The surface this antibody Fv covers on the toxin YoeB from Epilithonimonas has three parts: a largely hydrophobic patch of strands, a helical flank rich in lysine and arginine, and several loops, including the stretch near the C terminus.

Target: MARRRKLNWQFEAQQDRKEIFQYWNKKNKSKEYSKRLNQLFRRKTEALKDFPYNGHTTNLENVRVLVIEKYLIVYEIFEQEVLISRIWDGRRNPEILKLK

Starting Fv: VH: EVQLVQSGAEVKKPGASVKVSCKASGYTFTSYSMHWVRQAPGQGLEWIGGIVPIFGFAFYRRKFQGRVTMTADTSTSTVYMELSSLRSEDTAVYYCARFENGDMALAYWGQGTLVTVSS VL: DVQVTQSPSSLSASVGDRVTITCRSSESGSDSIGEIEISWYLHKPGKAPQLLIYEASNRASGVPDRFSGSGSGTDFTLTISSLQPEDFATYYCQQSSLESSTFGQGTKVEIK

Here is the predicted structure of the unmutated complex.
């Protein structure tokens, strides 16, 4: 019985995404770019349900990245889920970014 | 206060390899990508590739794919670029450079490393 | 592969002249939804390149007001409103993304 993996966003990744959208909304005084960026994030990450190994490998086993615009979407592959762990962006105090 | 200090000049023969280092200070090394740019005599600037040190994720211009390897040593805050199968047209000044935070513009540059390939 | 073309390849000018350099991007093969990121650099022999303009129109720290950038879409311009003796150099535009970057071929600005 083959099943498509579930896609889940870790709390920290959801916060990363919110902060990215707040940055662009403030910078552009408009929500248009962040809406387009969100659609792109959703489309590219939804594809991981079917193709979890399509992202670039990292120096950490089971951790891969998608390159989307100026961001790295960091995700982990488990037997029944793909977990979006963080969104890497050098503008958001990079010292806080840690992988487990 | 951001400083990028590169290794010294190298003279190599065709077919050899060269490994240039770039030691970073004045910022959190693992949090920014490092890029390499070269300029051959009488030529323009040419981007070679870059690396994201925290992930060990390197990316290269297609022209250099297969001949270049970029690595990072987080314990010494140093990035390395190794270029193999050297040819005379690889004679150039090689720069490491770092993006300004979020701007995709190379605001910080190393002093350059001259690599001469001659027989 | 993105191609970036500068014009002109070289020019001769006098101190005080207004100088205009253009940069055009091919946009080939991109899945980008944002504006093209163009930066401009000054480069003199024996020195590292110096960032002048980022995000098409923003001056980098310490860059004099005579330097300005403009443009959108695929066409961008660097303007030097009143050329000074220290401005004789080669200028490069650069289009960047997170994992890819392309420099223009350069524009050499020479004293007339």
């Amino acid at each position: 019985m083959a099943r498509r993996r579930k896609l889940n966003w870790q709390f920290e990744a959801q916060q990363d995404r919110k902060e990215i959208f707040q940055y662009w909304n403030k910078k552009n005084k408009s929500k248009e770019y962040s809406k387009r960026l969100n659609q792109l994030f959703r489309r590219k990450t939804e594809a991981l349900k079917d193709f979890p190994y399509n992202g670039h490998t990292t120096n950490l086993e089971n951790v891969r990245v998608l390159v989307i615009e100026k961001y790295l979407i960091v995700y982990e592959i488990f037997e029944q889920e793909v977990l979006i762990s963080r969104i890497w962006d050098g503008r958001r105090n990079p010292e806080i970014l840690k992988l487990k | 206060e951001v400083q990028l200090v590169q290794s010294g000049a190298e003279v190599k023969k065709p077919g050899a390899s060269v490994k240039v280092s770039c030691k970073a200070s004045g910022y959190t090394f693992t949090s920014y990508s490092m890029h390499w740019v070269r300029q051959a005599p009488g030529q323009g600037l040419e981007w070679i590739g870059g690396i994201v040190p925290i992930f060990g994720f390197a990316f290269y211009r297609r022209k250099f794919q297969g001949r270049v390897t970029m690595t990072a040593d987080t314990s010494t805050s140093t990035v390395y670029m190794e270029l193999s199968s050297l040819r005379s047209e690889d004679t150039a000044v090689y720069y490491c450079a770092r993006f300004e935070n979020g701007d995709m513009a190379l605001a910080y540059w190393g002093q350059g490393t001259l690599v001469t390939v001659s027989s | 592969d993105v191609q970036v073309t500068q014009s002109p390849s070289s020019l001769s000018a006098s101190v005080g002249d207004r100088v205009t350099i253009t940069c055009r991007s091919s946009e080939s093969g991109s899945d980008s939804i944002g504006e093209i990121e163009i930066s401009w650099y000054l480069h003199k022999p024996g020195k590292a390149p110096q960032l002048l303009i980022y995000e098409a129109s923003n001056r980098a720290s310490g860059v004099p007001d005579r330097f300005s950038g403009s443009g959108s879409g695929t066409d961008f311009t660097l303007t030097i409103s009143s050329l000074q003796p220290e401005d004789f150099a080669t200028y490069y535009c650069q289009q960047s993304s997170l994992e890819s970057s392309t420099f223009g071929q350069g524009t050499k600005v020479e004293i007339k």

Binder residues are marked HC (heavy chain) or LC (light chain), and numbering runs sequentially along each chain. All structures and outcomes here are predictions, not measurements. Each design is made from the best one so far, the incumbent, and compared with it.

What does HC F55D + LC L98F do, in CDR-H2 and CDR-L3?

Result: The pair is predicted to diminish binding sharply. In the incumbent, HC F55 nestles among target T58, L72, V74, W88 and L99, while LC L98 lies against target V67, K70, Y71 and L72. The variant cannot be placed reliably. Burying aspartate in this oily patch is probably costly, though the larger LC side chain may also fit poorly.

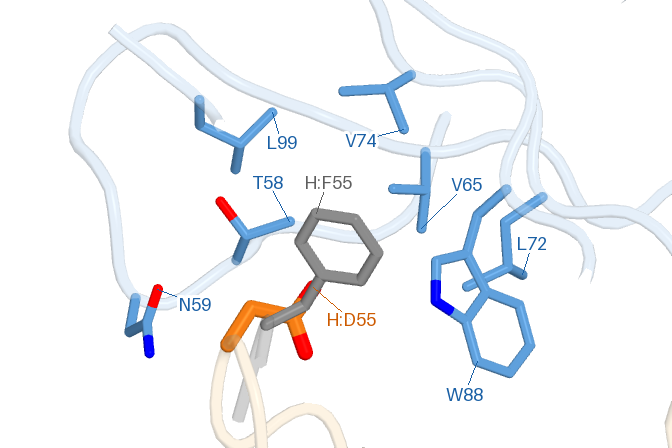
HC F55D overlaid on the earlier pose near target L72, V74 and W88, with the old side chain gray, the new one orange and target residues blue. The close-ups each come from a single predicted structure, whose polar contacts are dashed; the discussion ignores those that don't recur across predictions.

How does HC N101P + LC D31T fare, in CDR-H3 and CDR-L1?

Result: This design is predicted to diminish binding. LC D31 forms a salt bridge with target R43, which threonine cannot do. HC N101 only grazes target G90 and R91, but proline could distort its loop. With no dependable pose for the variant, either explanation is possible.

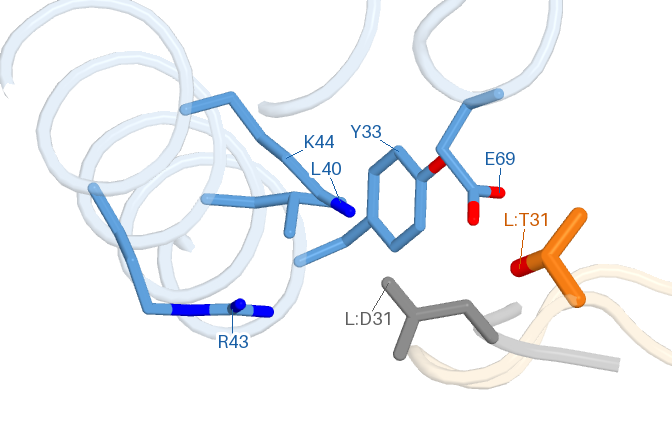
LC D31T overlaid on the earlier pose, near target L40, R43 and K44.

What happens when CDR-H1 takes HC S31F + HC Y32V?

Result: Predicted binding diminishes. HC S31 rests on target P94, and HC Y32 lightly touches target G90 and P94. The new contacts are uncertain, but phenylalanine may be too bulky so close to the target loop, and valine may support CDR-H1 less well than tyrosine.

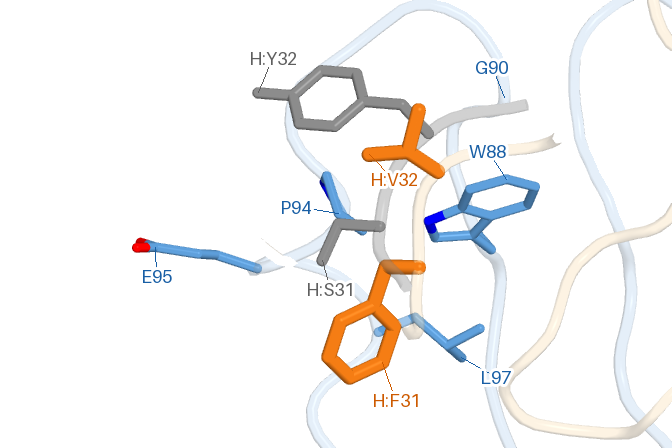
HC S31F + HC Y32V beside target G90, P94 and E95.

Does LC S32R, in CDR-L1, make a difference?

Result: Binding is predicted to stay about the same, and the incumbent remains. Arginine, like serine, only brushes target E69, forming no salt bridge despite the opposite charges. Elsewhere, HC S31 meets target N93 and LC E99 hydrogen-bonds to target H56, while LC L98 loses touch with target K70.

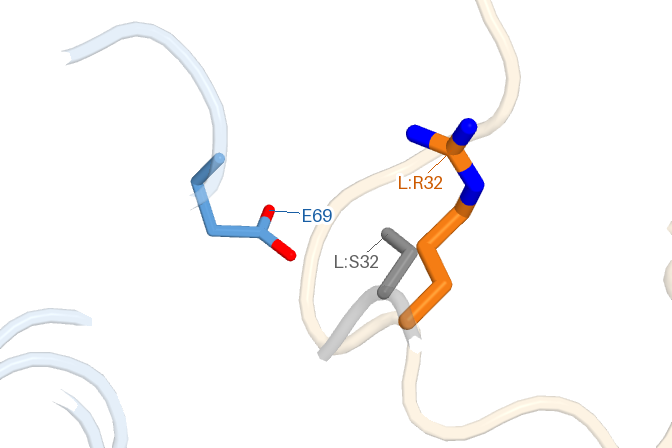
LC S32R beside target E69.

What about HC Y32R + LC E99R, in CDR-H1 and CDR-L3?

Result: The two arginines are predicted to diminish binding. They replace a ring at the edge of the interface and a glutamate lying against target V67, and no trustworthy pose emerges. Extra positive charge may suit this basic target poorly, though neither substitution is isolated here.

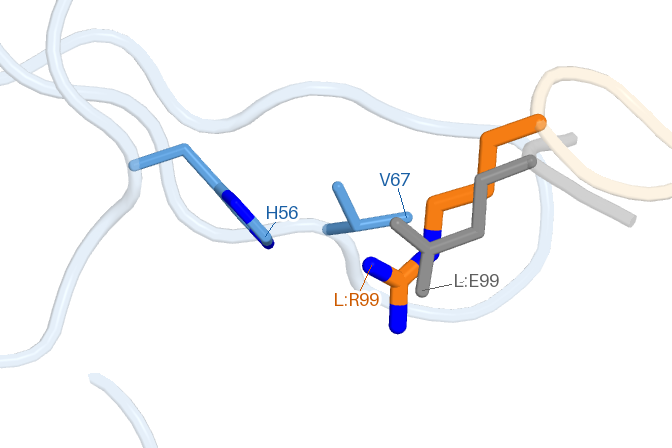
LC E99R near target H56 and V67.

How does HC F57H, in CDR-H2, compare?

Result: It is predicted to diminish binding greatly. HC F57 covers target H56, V67 and L72, whereas the histidine variant has no clear placement. Since histidine is also aromatic, the site seems to need the size and hydrophobicity of phenylalanine.

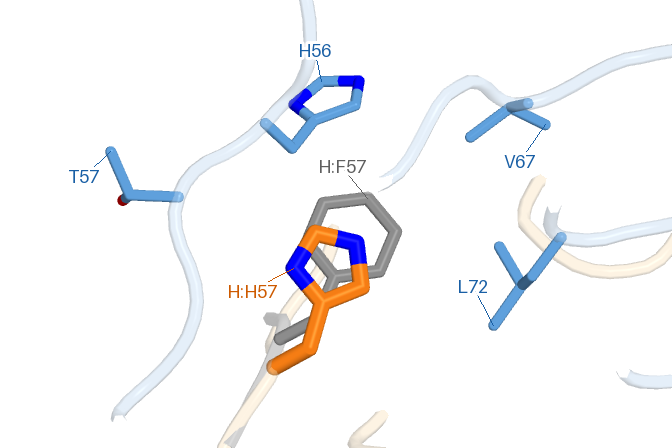
HC F57H among target H56, V67 and L72.

What does HC S31I do on its own?

Result: Isoleucine is predicted to diminish binding. Its contacts cannot be assigned with confidence, but a branched, nonpolar side chain plausibly crowds the spot where serine meets target P94.

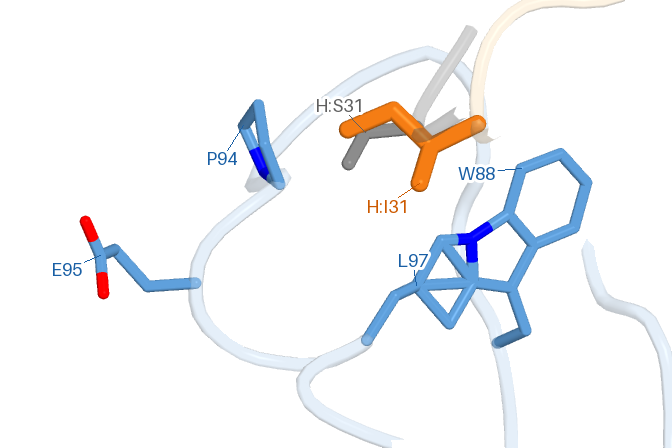
HC S31I near target W88, P94 and E95.

And HC S31V + LC E99H?

Result: Modelled binding again diminishes. The original residues touch target P94 and V67 respectively, and the variant's pose is unresolved. All three larger hydrophobic replacements for HC S31 appear in losing designs, suggesting a preference for something small and polar, although losing the LC glutamate may contribute here.

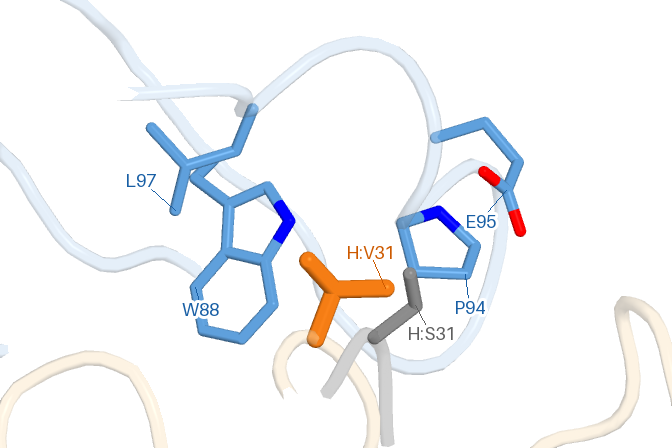
HC S31V near target P94, E95 and L97.

What follows from LC G29N + LC S97Q, in CDR-L1 and CDR-L3?

Result: The pair is predicted to boost binding, and this design becomes the incumbent. Neither position makes steady contact with the target before or after, so contacts do not explain the gain. An effect on loop shape is possible.

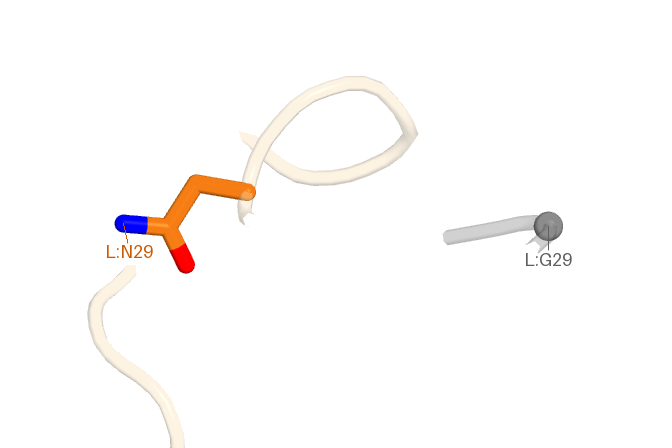
LC G29N, with no target residue close enough to draw.

What is the effect of HC G56L, in CDR-H2?

Result: This substitution is predicted to diminish binding. The glycine only skims target N59, but it sits between HC F55 and HC F57. The variant has no reliable pose; leucine may disfavor a backbone turn that positions both rings.

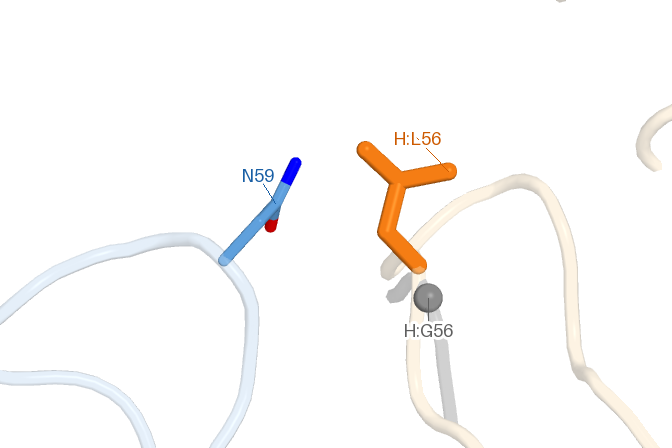
HC G56L beside target N59.

How does HC E100L + LC S30P fare, in CDR-H3 and CDR-L1?

Result: Together they are predicted to boost binding, and both are carried forward. Neither the old nor the new residues touch the target consistently. Proline might stiffen CDR-L1, or leucine might improve packing within the antibody, but the contacts offer no explanation.

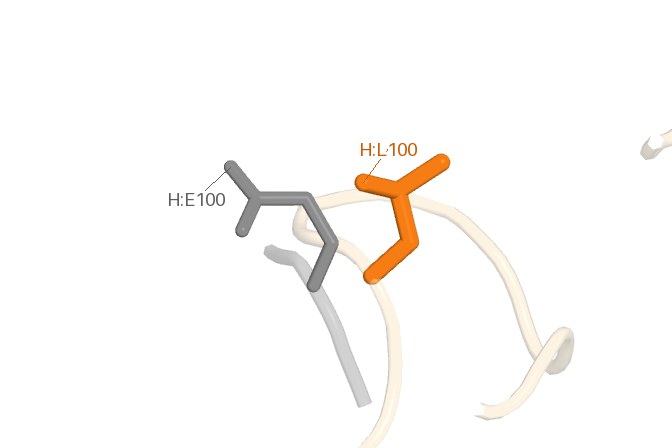
HC E100L, with no target residue within drawing range.

What does LC S32N change?

Result: Predicted binding is essentially unchanged, so serine stays. Asparagine makes the same glancing contact with target E69, which suggests that this side chain contributes little.

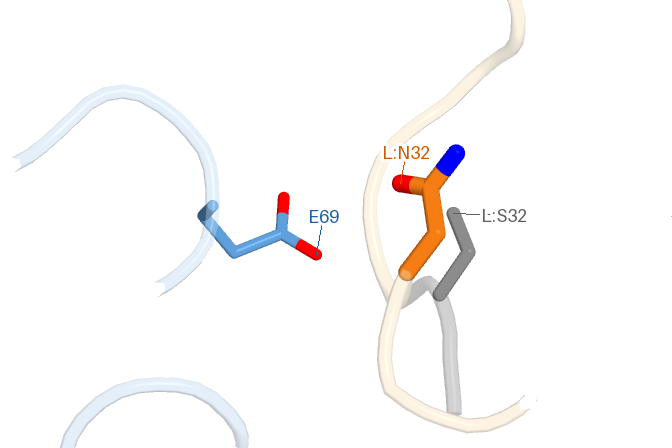
LC S32N beside target E69.

What happens with HC Y32R + HC G102Y, in CDR-H1 and CDR-H3?

Result: The design is predicted to diminish binding. Where HC Y32 made only faint contact, HC R32 hydrogen-bonds to the backbone of target R91 and R92 and lies against target R92 and N93. HC Y102 keeps the glycine's backbone bond to target R91 and also reaches target R92, while LC I33 gains a backbone hydrogen bond to target R36. These added contacts do not explain the loss. One possible cost is placing a positive charge beside two target arginines.

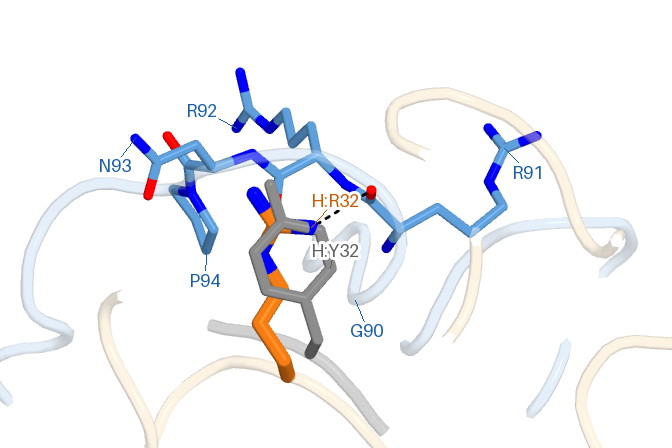
HC Y32R alongside target R91, R92 and N93.

How does LC S32R behave in the present incumbent?

Result: It leaves predicted binding about level and is not kept. The arginine grazes target R36 as well as E69. The salt bridge from LC D31 to target R43, absent in this incumbent, returns, while HC Y32 settles against target R91 and LC L98 against target G90, all without evident benefit.

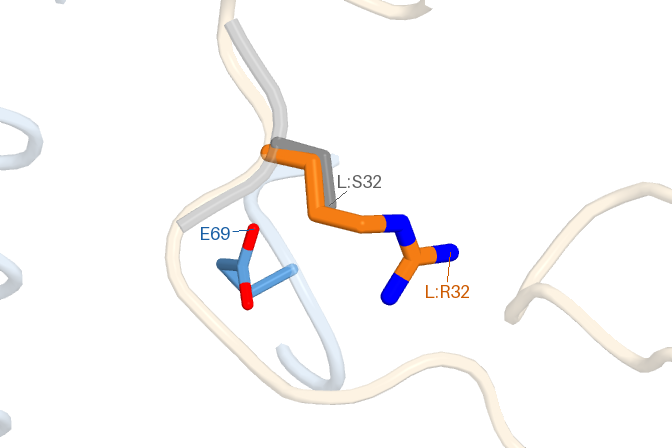
LC S32R near target E69.

What does HC T30S + HC I54T do, in CDR-H1 and CDR-H2?

Result: The pair is predicted to diminish binding. HC I54 rests against target L97, whereas the threonine replacing it only skims target N59, and HC position 30 gives up its faint contact with target W88. HC F57 also loses contact with target L72, although HC Y32 and HC N101 now meet target R92. Weaker hydrophobic packing around CDR-H2 is a plausible cause, but neither substitution is tested alone.

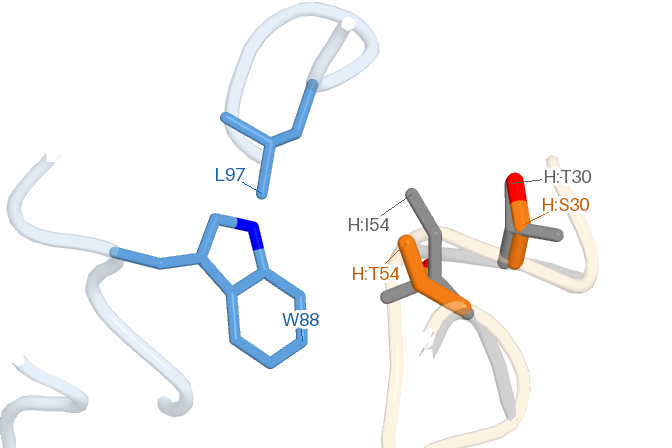
HC T30S + HC I54T near target W88 and L97.

What about HC D103S + LC S32R, in CDR-H3 and CDR-L1?

Result: This combination is predicted to boost binding and becomes the incumbent. HC position 103 still only brushes target R91, as LC position 32 does target E69. LC D31 regains its bridge to target R43, and HC G102 loses its backbone-to-backbone bond with target R91. Since LC S32R alone restores that bridge without a gain, HC D103S seems to matter, alone or together with the arginine. The contacts do not show why.

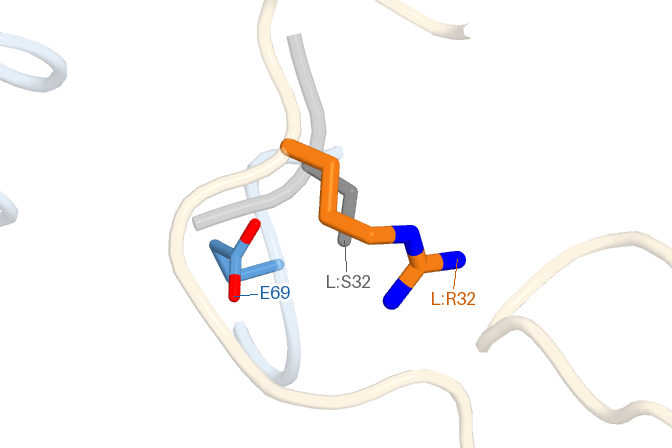
LC S32R next to target E69.

How does HC F99H, in CDR-H3, compare?

Result: Histidine is predicted to boost binding and is kept. The phenylalanine only grazes target G90 and R91, whereas HC H99 hydrogen-bonds to the backbone of target G90 and lies against target R91. A ring that can form hydrogen bonds seems to suit this polar loop. HC G102 recovers its backbone-to-backbone bond with target R91 in place of another hydrogen bond to that residue, HC M104 and LC E37 meet target K70, and LC L98 parts from target V67.

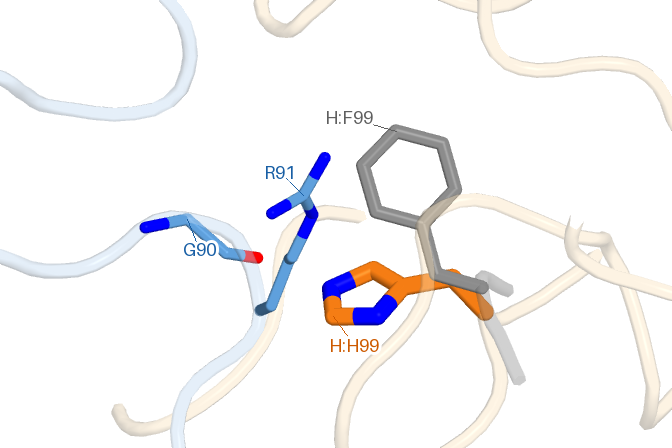
HC F99H beside target G90 and R91.

The best design overall carries HC F99H + HC E100L + HC D103S + LC G29N + LC S30P + LC S32R + LC S97Q. It is predicted to bind far better than the starting Fv, and its interface is modelled with confidence.

Final Fv: VH: EVQLVQSGAEVKKPGASVKVSCKASGYTFTSYSMHWVRQAPGQGLEWIGGIVPIFGFAFYRRKFQGRVTMTADTSTSTVYMELSSLRSEDTAVYYCARHLNGSMALAYWGQGTLVTVSS VL: DVQVTQSPSSLSASVGDRVTITCRSSESNPDRIGEIEISWYLHKPGKAPQLLIYEASNRASGVPDRFSGSGSGTDFTLTISSLQPEDFATYYCQQSQLESSTFGQGTKVEIK

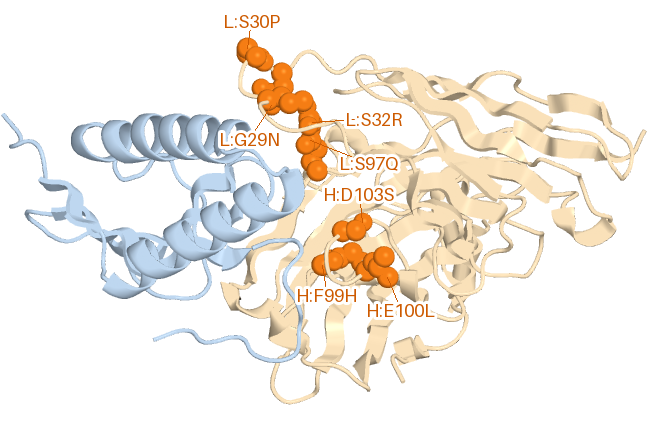
The whole final complex, with the target pale blue, the binder pale orange and the side chains that differ from the start as orange spheres.

The predictions favor a hydrophobic center, with HC F55 and HC F57 covering the patch around target V67, L72, V74 and W88, supported by HC V52, HC I54 and LC L98, and with glycine between the two rings. On the helical flank, LC I33 supplies nonpolar packing. Acidic side chains meet the target's positive charges: LC D31 pairs with target R43 and K44, LC E37 with target K70, and LC E55 with target K27. Along the C-terminal loop, the favored residues are polar ones that bond to the target backbone, HC H99 and the small HC S31.

The predictions argue against polar or charged replacements for the CDR-H2 phenylalanines, bulk at HC position 56 and larger hydrophobic side chains at HC position 31. Arginine at HC position 32 is also doubtful, though it is only tried in pairs. Added contacts do not guarantee better predicted binding, and several gains come from paired substitutions at loop positions that hardly touch the target.